# A nanobody against a Nocardia DUF5753 protein

We began with a nanobody modelled against a DUF5753 domain-containing protein from Nocardia, whose sequence here may be just one domain. Nothing was assayed, so every structure and every effect on binding that I describe is a model's prediction.

The target: MTYTQWQEMCATGLAPLQRSLITEEARDRLNRTWQPDIIIGLLQTEAYARAILSACIAVLDLPNDLEETVSARMERQRLLDEDGRSFRFLIGEAALWRTVGTPAVMAEQLERLHDATANPRVSLGIVPLAAEYRAPANGFVIQDSRVVSTETVGGEIVSDQPADIALHEKTFEILENQAVYDAKAKDLIGKVRAFHLTR

The starting nanobody: QVQLVESGGGLVQPRGSLRLSCAASGFIFSTYMMSWYRQAPGKEREMVSTITAKYGITNYSDSVKGRFTISRDNAKNTVYLHMNSLKPEDTAVYYCNAGGSKGGPWGQGTQVTVSS

The two are predicted to dock like this:
């Protein structure tokens, strides 16, 4: 298990980190991602990604390489089109409501999210706000059954320990069981998109 | 190539039992949530039951809860639906699906008919 501070990891900017993620994520065939309150990076529109990454640069006081960083994040999304890969995405309903950028940015992002399951490699579940609390649920990524990554305010925690992987796999299955899919997920996305369009 | 093949359907009397099977190939079955759906004539396909990959956490629609049991055998790449106390309302084509995705692969299904 390793913890690396953002200041150390991003000393030369965010873009090198984003590009290293392309290489690291290419190693594995199954991506399982849980995000309680933001849209998963692989599903972000450019405008949504720009707002998130701009905020990160400002909060962490990093070298401002925003345009290069946004370009790299959008490039990562090509992984969604590669044969033999599978993406199992879970988001909390809160991610639909929480404003990133402007209401217009959110509406565009939710339209992208609504269309995400047209890709046969992508499964998208949404855990409703009313779902019973059953597991500690900070965001995380599981790559195959090889490694788990978790972001904190201060840095990134990475573990390849079997016990940590197993606990995250169990937590993912608990959340997966609580999620709504398909028509129910699309109805929820559409409801929240309509909210952003009229606020 | 992903394939899902359902079997075990048939004609059964009310309060009877059936066991459906779904054989899967072309993907890493042991890492996917598996689902049973059904579609009655003139109706939309609806979720019946789900089971998660490793820890086997199950979910059921209200209409089948207590009567149907989903299970899986990861060594055989197979998911099952044990149907008890069958009712005429259970008459439908039954399908399995991987990952809970509408866009995911569907088999041809297996017909279950509960005679009145």
């Amino acid at each position: 298990m390793t913890y690396t501070q953002w200041q150390e990891m991003c000393a030369t900017g965010l873009a090198p980190l984003q590009r290293s993620l392309i290489t690291e994520e290419a190693r594995d065939r199954l991506n399982r991602t849980w995000q309680p309150d933001i849209i998963i990076g692989l599903l972000q529109t450019e405008a949504y990604a720009r707002a998130i990454l701009s905020a990160c640069i400002a909060v962490l006081d990093l070298p401002n390489d925003l345009e290069e960083t946004v370009s790299a994040r959008m490039e990562r999304q090509r992984l969604l089109d590669e044969d033999g890969r599978s993406f199992r995405f879970l988001i909390g309903e809160a991610a639909l409501w929480r404003t990133v950028g402007t209401p217009a940015v959110m509406a565009e992002q939710l339209e992208r999210l609504h269309d995400a399951t047209a890709n046969p490699r992508v499964s998208l579940g949404i855990v409703p706000l009313a779902a019973e609390y059953r597991a500690p649920a900070n965001g995380f990524v599981i790559q195959d059954s090889r490694v788990v990554s978790t972001e904190t305010v201060g840095g990134e925690i990475v573990s390849d320990q079997p016990a940590d992987i197993a606990l995250h796999e169990k937590t993912f299955e608990i959340l997966e069981n609580q999620a709504v899919y398909d028509a129910k997920a699309k109805d929820l996305i559409g409801k929240v998109r309509a909210f952003h369009l009229t606020r | 190539q992903v394939q899902l093949v359902e079997s075990g359907g048939g004609l059964v009397q009310p309060r009877g039992s059936l066991r459906l099977s779904c054989a899967a190939s072309g993907f890493i079955f042991s890492t996917y949530m598996m689902s049973w759906y059904r579609q009655a004539p003139g109706k939309e396909r609806e979720m019946v039951s789900t089971i998660t990959a490793k820890y086997g956490i199950t979910n059921y629609s209200d209409s089948v809860k207590g009567r149907f049991t989903i299970s899986r055998d990861n060594a055989k790449n197979t998911v099952y639906l044990h149907m008890n106390s069958l009712k005429p309302e259970d008459t439908a084509v039954y399908y399995c699906n991987a990952g809970g995705s509408k866009g995911g692969p569907w088999g041809q299904g297996t017909q279950v008919t509960v005679s009145s």

Numbering is sequential along each chain, rather than following an antibody scheme.

Let me show you how this design sat. CDR2 lay along a target helix, with binder T52, K54, Y55 and I57 gathered around the target's E173, and K54 forming a salt bridge to target E169. In CDR1, T31 and Y32 met the target's L30, S86 and R88, while M33 rested against its E176 and Y181. The backbone of G99 in CDR3 hydrogen-bonded to target S123, and framework Y37 to target D182.

Substitutions were made in the nanobody, and each mutant was compared with the baseline, meaning the best design up to that point.

## CDR1 and the edge of CDR3

For M33->L, the predicted binding outlook was negative. Methionine had lain against the target's E176 and Y181, and with leucine the model could not place the nanobody confidently. A shorter, branched side chain may have fitted less easily in this setting, but without a reliable pose that was only a guess. We kept the starting design.

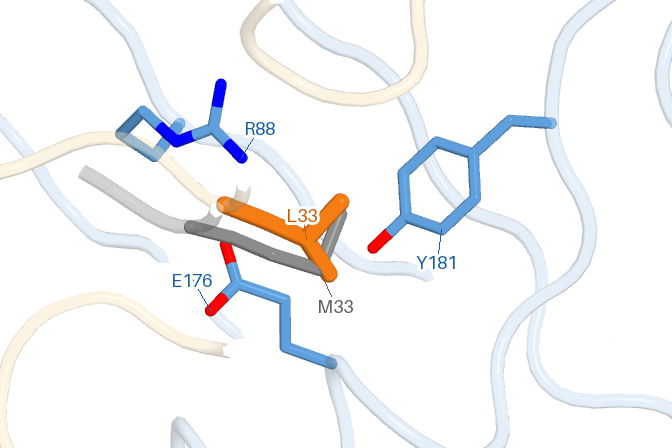
M33->L near target R88, E176 and Y181, with the old side chain in gray, the new one in orange and the target's residues in blue. These views use one predicted model apiece and draw its polar contacts as dashes; the text goes by what most predictions agree on, which may be fewer bonds.

With T31->I/M33->A, predicted affinity fell sharply. Threonine had leaned on target L30 and hydrogen-bonded through its backbone to target R88; the mutant had no dependable pose. Alanine removed most of the side chain that had met the target's E176 and Y181, a plausible cost, though the two substitutions could not be separated.

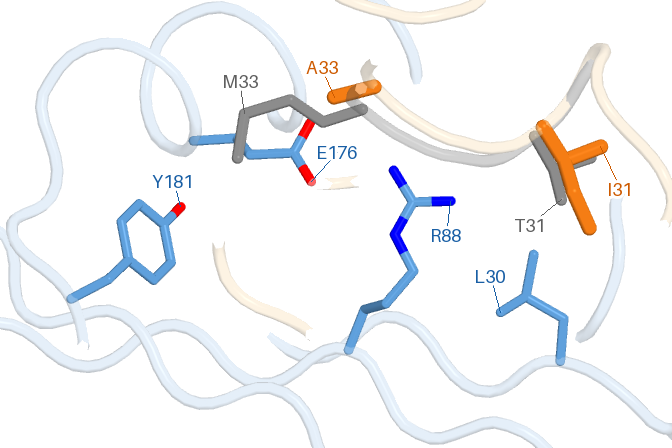
T31->I/M33->A, shown with target L30, R88, E176 and Y181.

When G103->N was introduced, modelled binding improved. This CDR3 glycine had only grazed the target's T117 and P120, whereas asparagine hydrogen-bonded to the backbone of T117. A polar amide suits an exposed main-chain group, and the new bond apparently outweighed the loss of the one between binder Y37 and target D182. This mutant became the baseline.

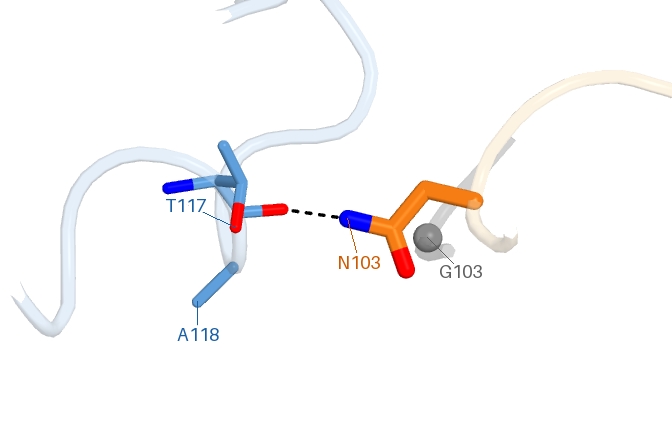
G103->N beside target T117 and A118.

## Y55 and the neighbouring loops

The Y55->L mutant was predicted to be a much weaker binder than the baseline. In CDR2, the tyrosine had stretched across the target's E169, K170 and E173 and hydrogen-bonded to the backbone of A166. Leucine gave no trustworthy pose. It offered neither the reach nor the polar tip of tyrosine, and I suspect both mattered on this charged helix.

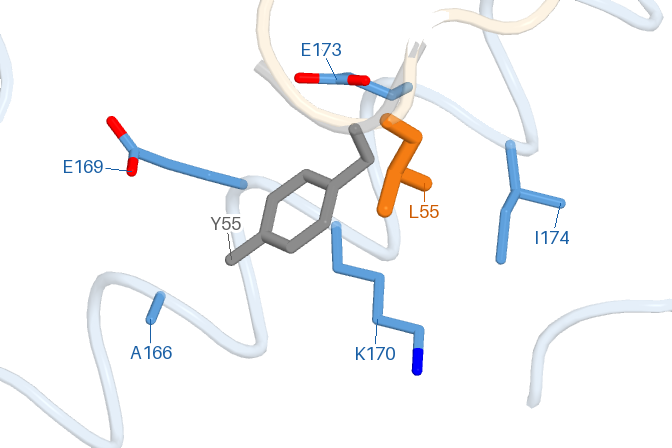
Y55->L against target A166, E169, K170, E173 and I174.

It seemed that T31->I/Y55->F left predicted affinity lower. Isoleucine preserved the threonine's contacts with target L30 and R88. Phenylalanine still covered the helix but, lacking a hydroxyl, lost the bond to target A166. That was the tempting explanation, although binder Y32 also slipped off target R88, and binder K102 came close to the like-charged K186 of the target. The baseline stood.

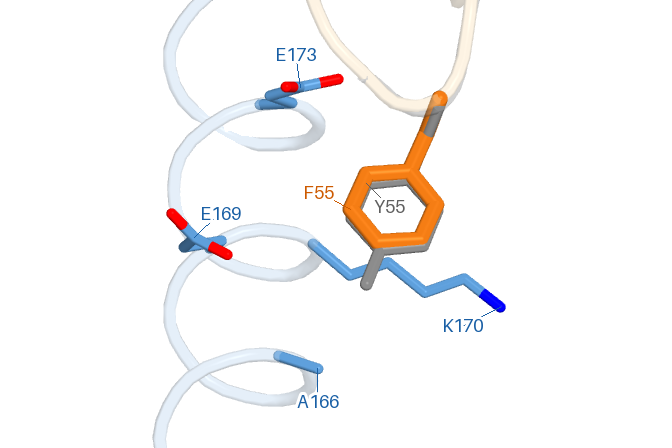
Y55->F with target A166, E169, K170 and E173.

For T31->D/G100->P, the computed outlook was positive. Aspartate kept the backbone bond to target R88 but gave up the contact with L30, and binder Y32 lost its packing against R88. In CDR3, where glycine had hardly reached the target's Y181 and D182, proline settled against S123 and Y181. Proline may have filled space and stiffened the loop, while aspartate may have suited the nearby arginine, though no salt bridge appeared. We carried both forward without knowing their separate shares.

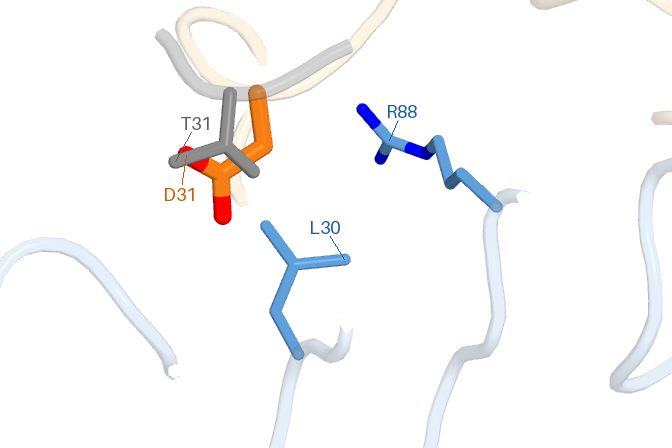
T31->D next to target L30 and R88.

## CDR2 along the target helix

With K54->Q, predicted affinity dropped steeply. Glutamine retained the backbone bond to target E173 but, being neutral, could not keep the salt bridge to E169. Around target N177, binder M33, T50 and T52 gained contacts as I57 lost its own, and binder K102 stopped packing against target D182. Since this was a single substitution, it argued strongly for a positive charge facing this acidic stretch.

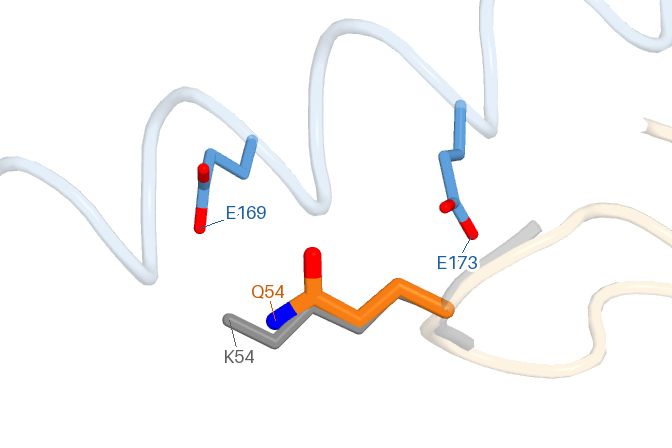
K54->Q opposite target E169 and E173.

When I57->L/T58->N was introduced, modelled binding stayed about the same. Leucine covered the target's E173, I174 and N177 just as isoleucine had. Position 58, previously at the fringe, gained a backbone hydrogen bond to target N177, but the pair brought no net benefit and was not adopted. A similarly sized hydrophobic residue seemed acceptable at 57.

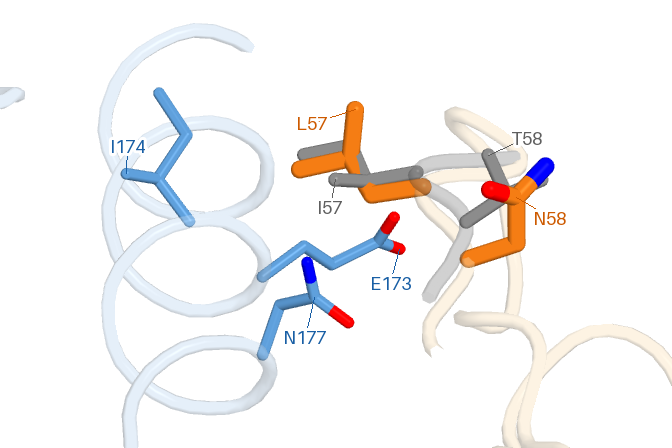
I57->L/T58->N alongside target E173, I174 and N177.

The G56->Q/N59->W mutant was computed to bind far more weakly than the baseline. Both before and after, position 56 only brushed target E173 and position 59 only brushed target N177, so the contacts did not explain the loss. Glycine may have allowed a turn that CDR2 needed, or tryptophan may have been awkward to accommodate.

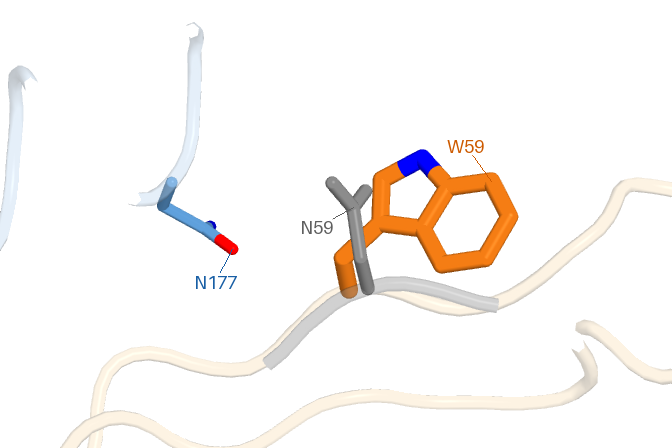
N59->W near target N177.

It appeared that I57->V/N103->K left predicted affinity much lower. Valine, one carbon shorter, held on to target N177 but lost E173 and I174. Binder N103 had only skimmed target T117 in this baseline, whereas lysine bonded to the backbone of the target's T117, N119 and V122. Binder T50, T52 and T58 also gained contacts with target N177. So added hydrogen bonds did not guarantee a better design. Lost packing at 57 may have outweighed them, though the lysine could also have carried a cost.

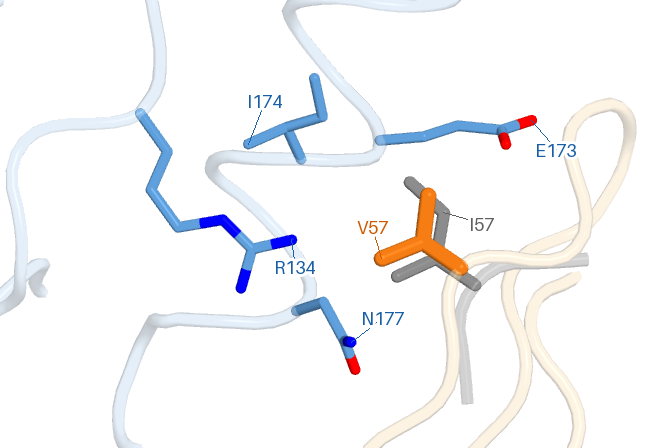
I57->V with target R134, E173, I174 and N177.

## The D182 loop and the flanks of the helix

For M33->L/K102->S, the predicted outlook was favorable. Leucine rested on target E176, the only packing partner methionine had in this baseline. In CDR3, serine kept the lysine's backbone bond to target D182 and replaced its packing with a side-chain hydrogen bond, while binder S101 lost its own bond to D182. Remember that M33->L alone had fared worse in the starting design. Either serine compensated for it, or the intervening substitutions had changed what position 33 needed. Both went into the new baseline.

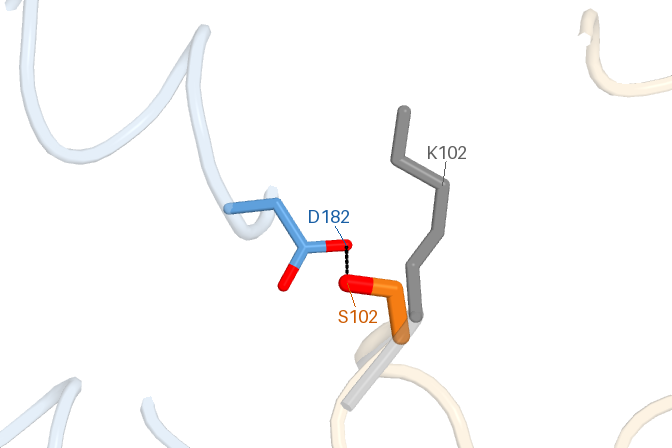
K102->S beside target D182.

With D31->Y/Y55->R, modelled affinity fell a long way. The baseline had bonded to target R88 through position 31 and gripped the helix through position 55, but this mutant could not be placed with confidence. Arginine might have looked attractive near the target's E169 and E173, yet target K170 lay there too, and the tyrosine ring was gone. Added bulk at 31 could also have contributed.

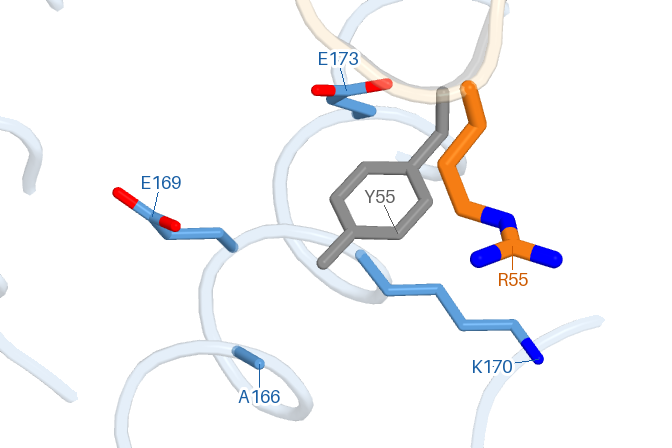
Y55->R among target A166, E169, K170 and E173.

When T58->A/S101->G was introduced, predicted binding hardly moved. Position 58 remained marginal to target N177, and position 101 to target Y181 and D182. Trimming both side chains at little cost suggested that neither carried much of the interface. We stayed with the baseline.

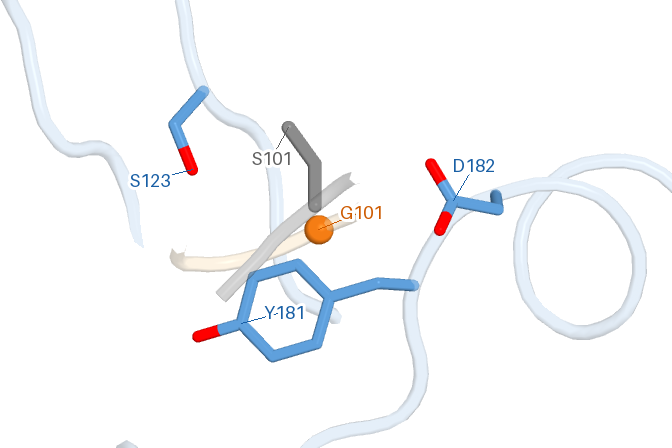
S101->G near target S123, Y181 and D182.

The K54->Q/S102->R mutant was predicted to be far weaker than the baseline. Although K54 sat near the target's positive R32, it had been packing and pairing with target E169 and hydrogen-bonding to S145. Glutamine kept only the backbone bond to E173. Arginine lost the serine's side-chain bond to target D182 and formed no salt bridge in exchange. Binder D31 and N103 also lost their hydrogen bonds, while T50 and T52 gained contacts with target N177. The result echoed K54->Q alone, so I could not assign the arginine a cost of its own.

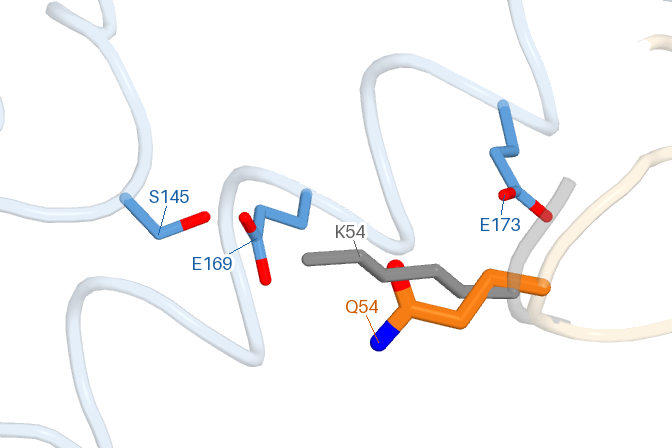
K54->Q with target S145, E169 and E173.

It seemed that D31->K left computed affinity far lower. The backbone bond to target R88 survived, but binder K54 moved away from the target's R32 and lost its bond to S145. The contacts explained this only partly. My inference was that a positive side chain was unwelcome beside the target's arginine.

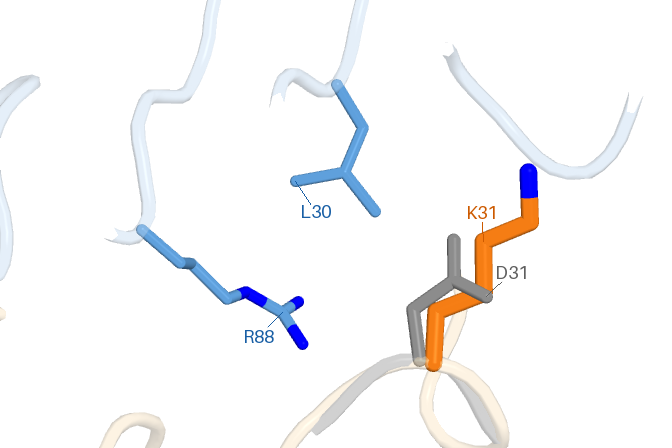
D31->K beside target L30 and R88.

For Y32->W/Y55->E, the predicted outlook was negative. Tryptophan packed against the target's S86 and R88, where tyrosine had by then made scant contact. Glutamate still lay on target K170 and E173 but lost the packing with E169 and the bond to A166. Elsewhere, binder D31 approached the like-charged target E169, binder K54 left target S145 and R32, and binder I57 came off target E173. An acid on this acidic helix probably cost more than any gain from tryptophan, and the baseline stood.

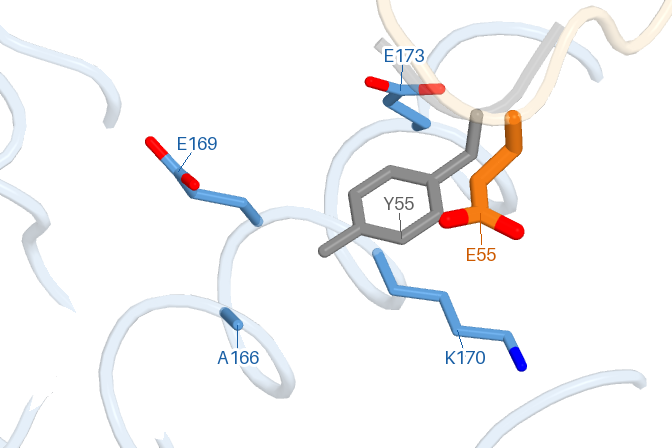
Y55->E against target A166, E169, K170 and E173.

## The whole interface

The best design carried T31->D/M33->L/G100->P/K102->S/G103->N. It had a confidently modelled interface and was predicted to bind far better than the starting nanobody.

Its sequence: QVQLVESGGGLVQPRGSLRLSCAASGFIFSDYLMSWYRQAPGKEREMVSTITAKYGITNYSDSVKGRFTISRDNAKNTVYLHMNSLKPEDTAVYYCNAGPSSNGPWGQGTQVTVSS

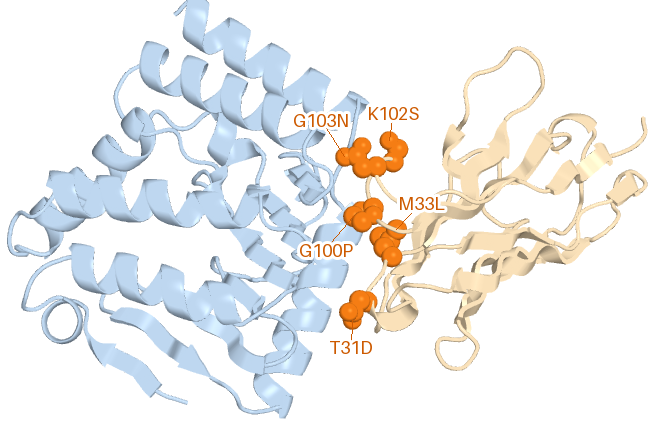
The whole final complex, with the target in pale blue, the binder in pale orange and the side chains that differ from the start as orange spheres.

So what did this target want? Above all, the predictions favored CDR2 lying along the helix around target E173, with binder T52 hydrogen-bonding there. They favored lysine at 54 to pair with target E169, tyrosine at 55 to cover the helix and reach the A166 backbone, and isoleucine or leucine at 57 against target I174.

In CDR3, they favored proline at 100 against target Y181, a small hydroxyl at 102 for D182, and asparagine at 103 for the T117 backbone. In CDR1, the preferred design had aspartate at 31 near target R88 and a sizeable hydrophobic residue at 33 on E176. Of these five choices, only asparagine was shown to help by itself. Binder positions 58 and 101 appeared tolerant.

The predictions argued against neutralizing 54, replacing Y55 or putting lysine at 31. More tentatively, because the evidence came from paired substitutions, they discouraged shrinking 57, cutting 33 back to alanine, or adding bulk at 56 and 59.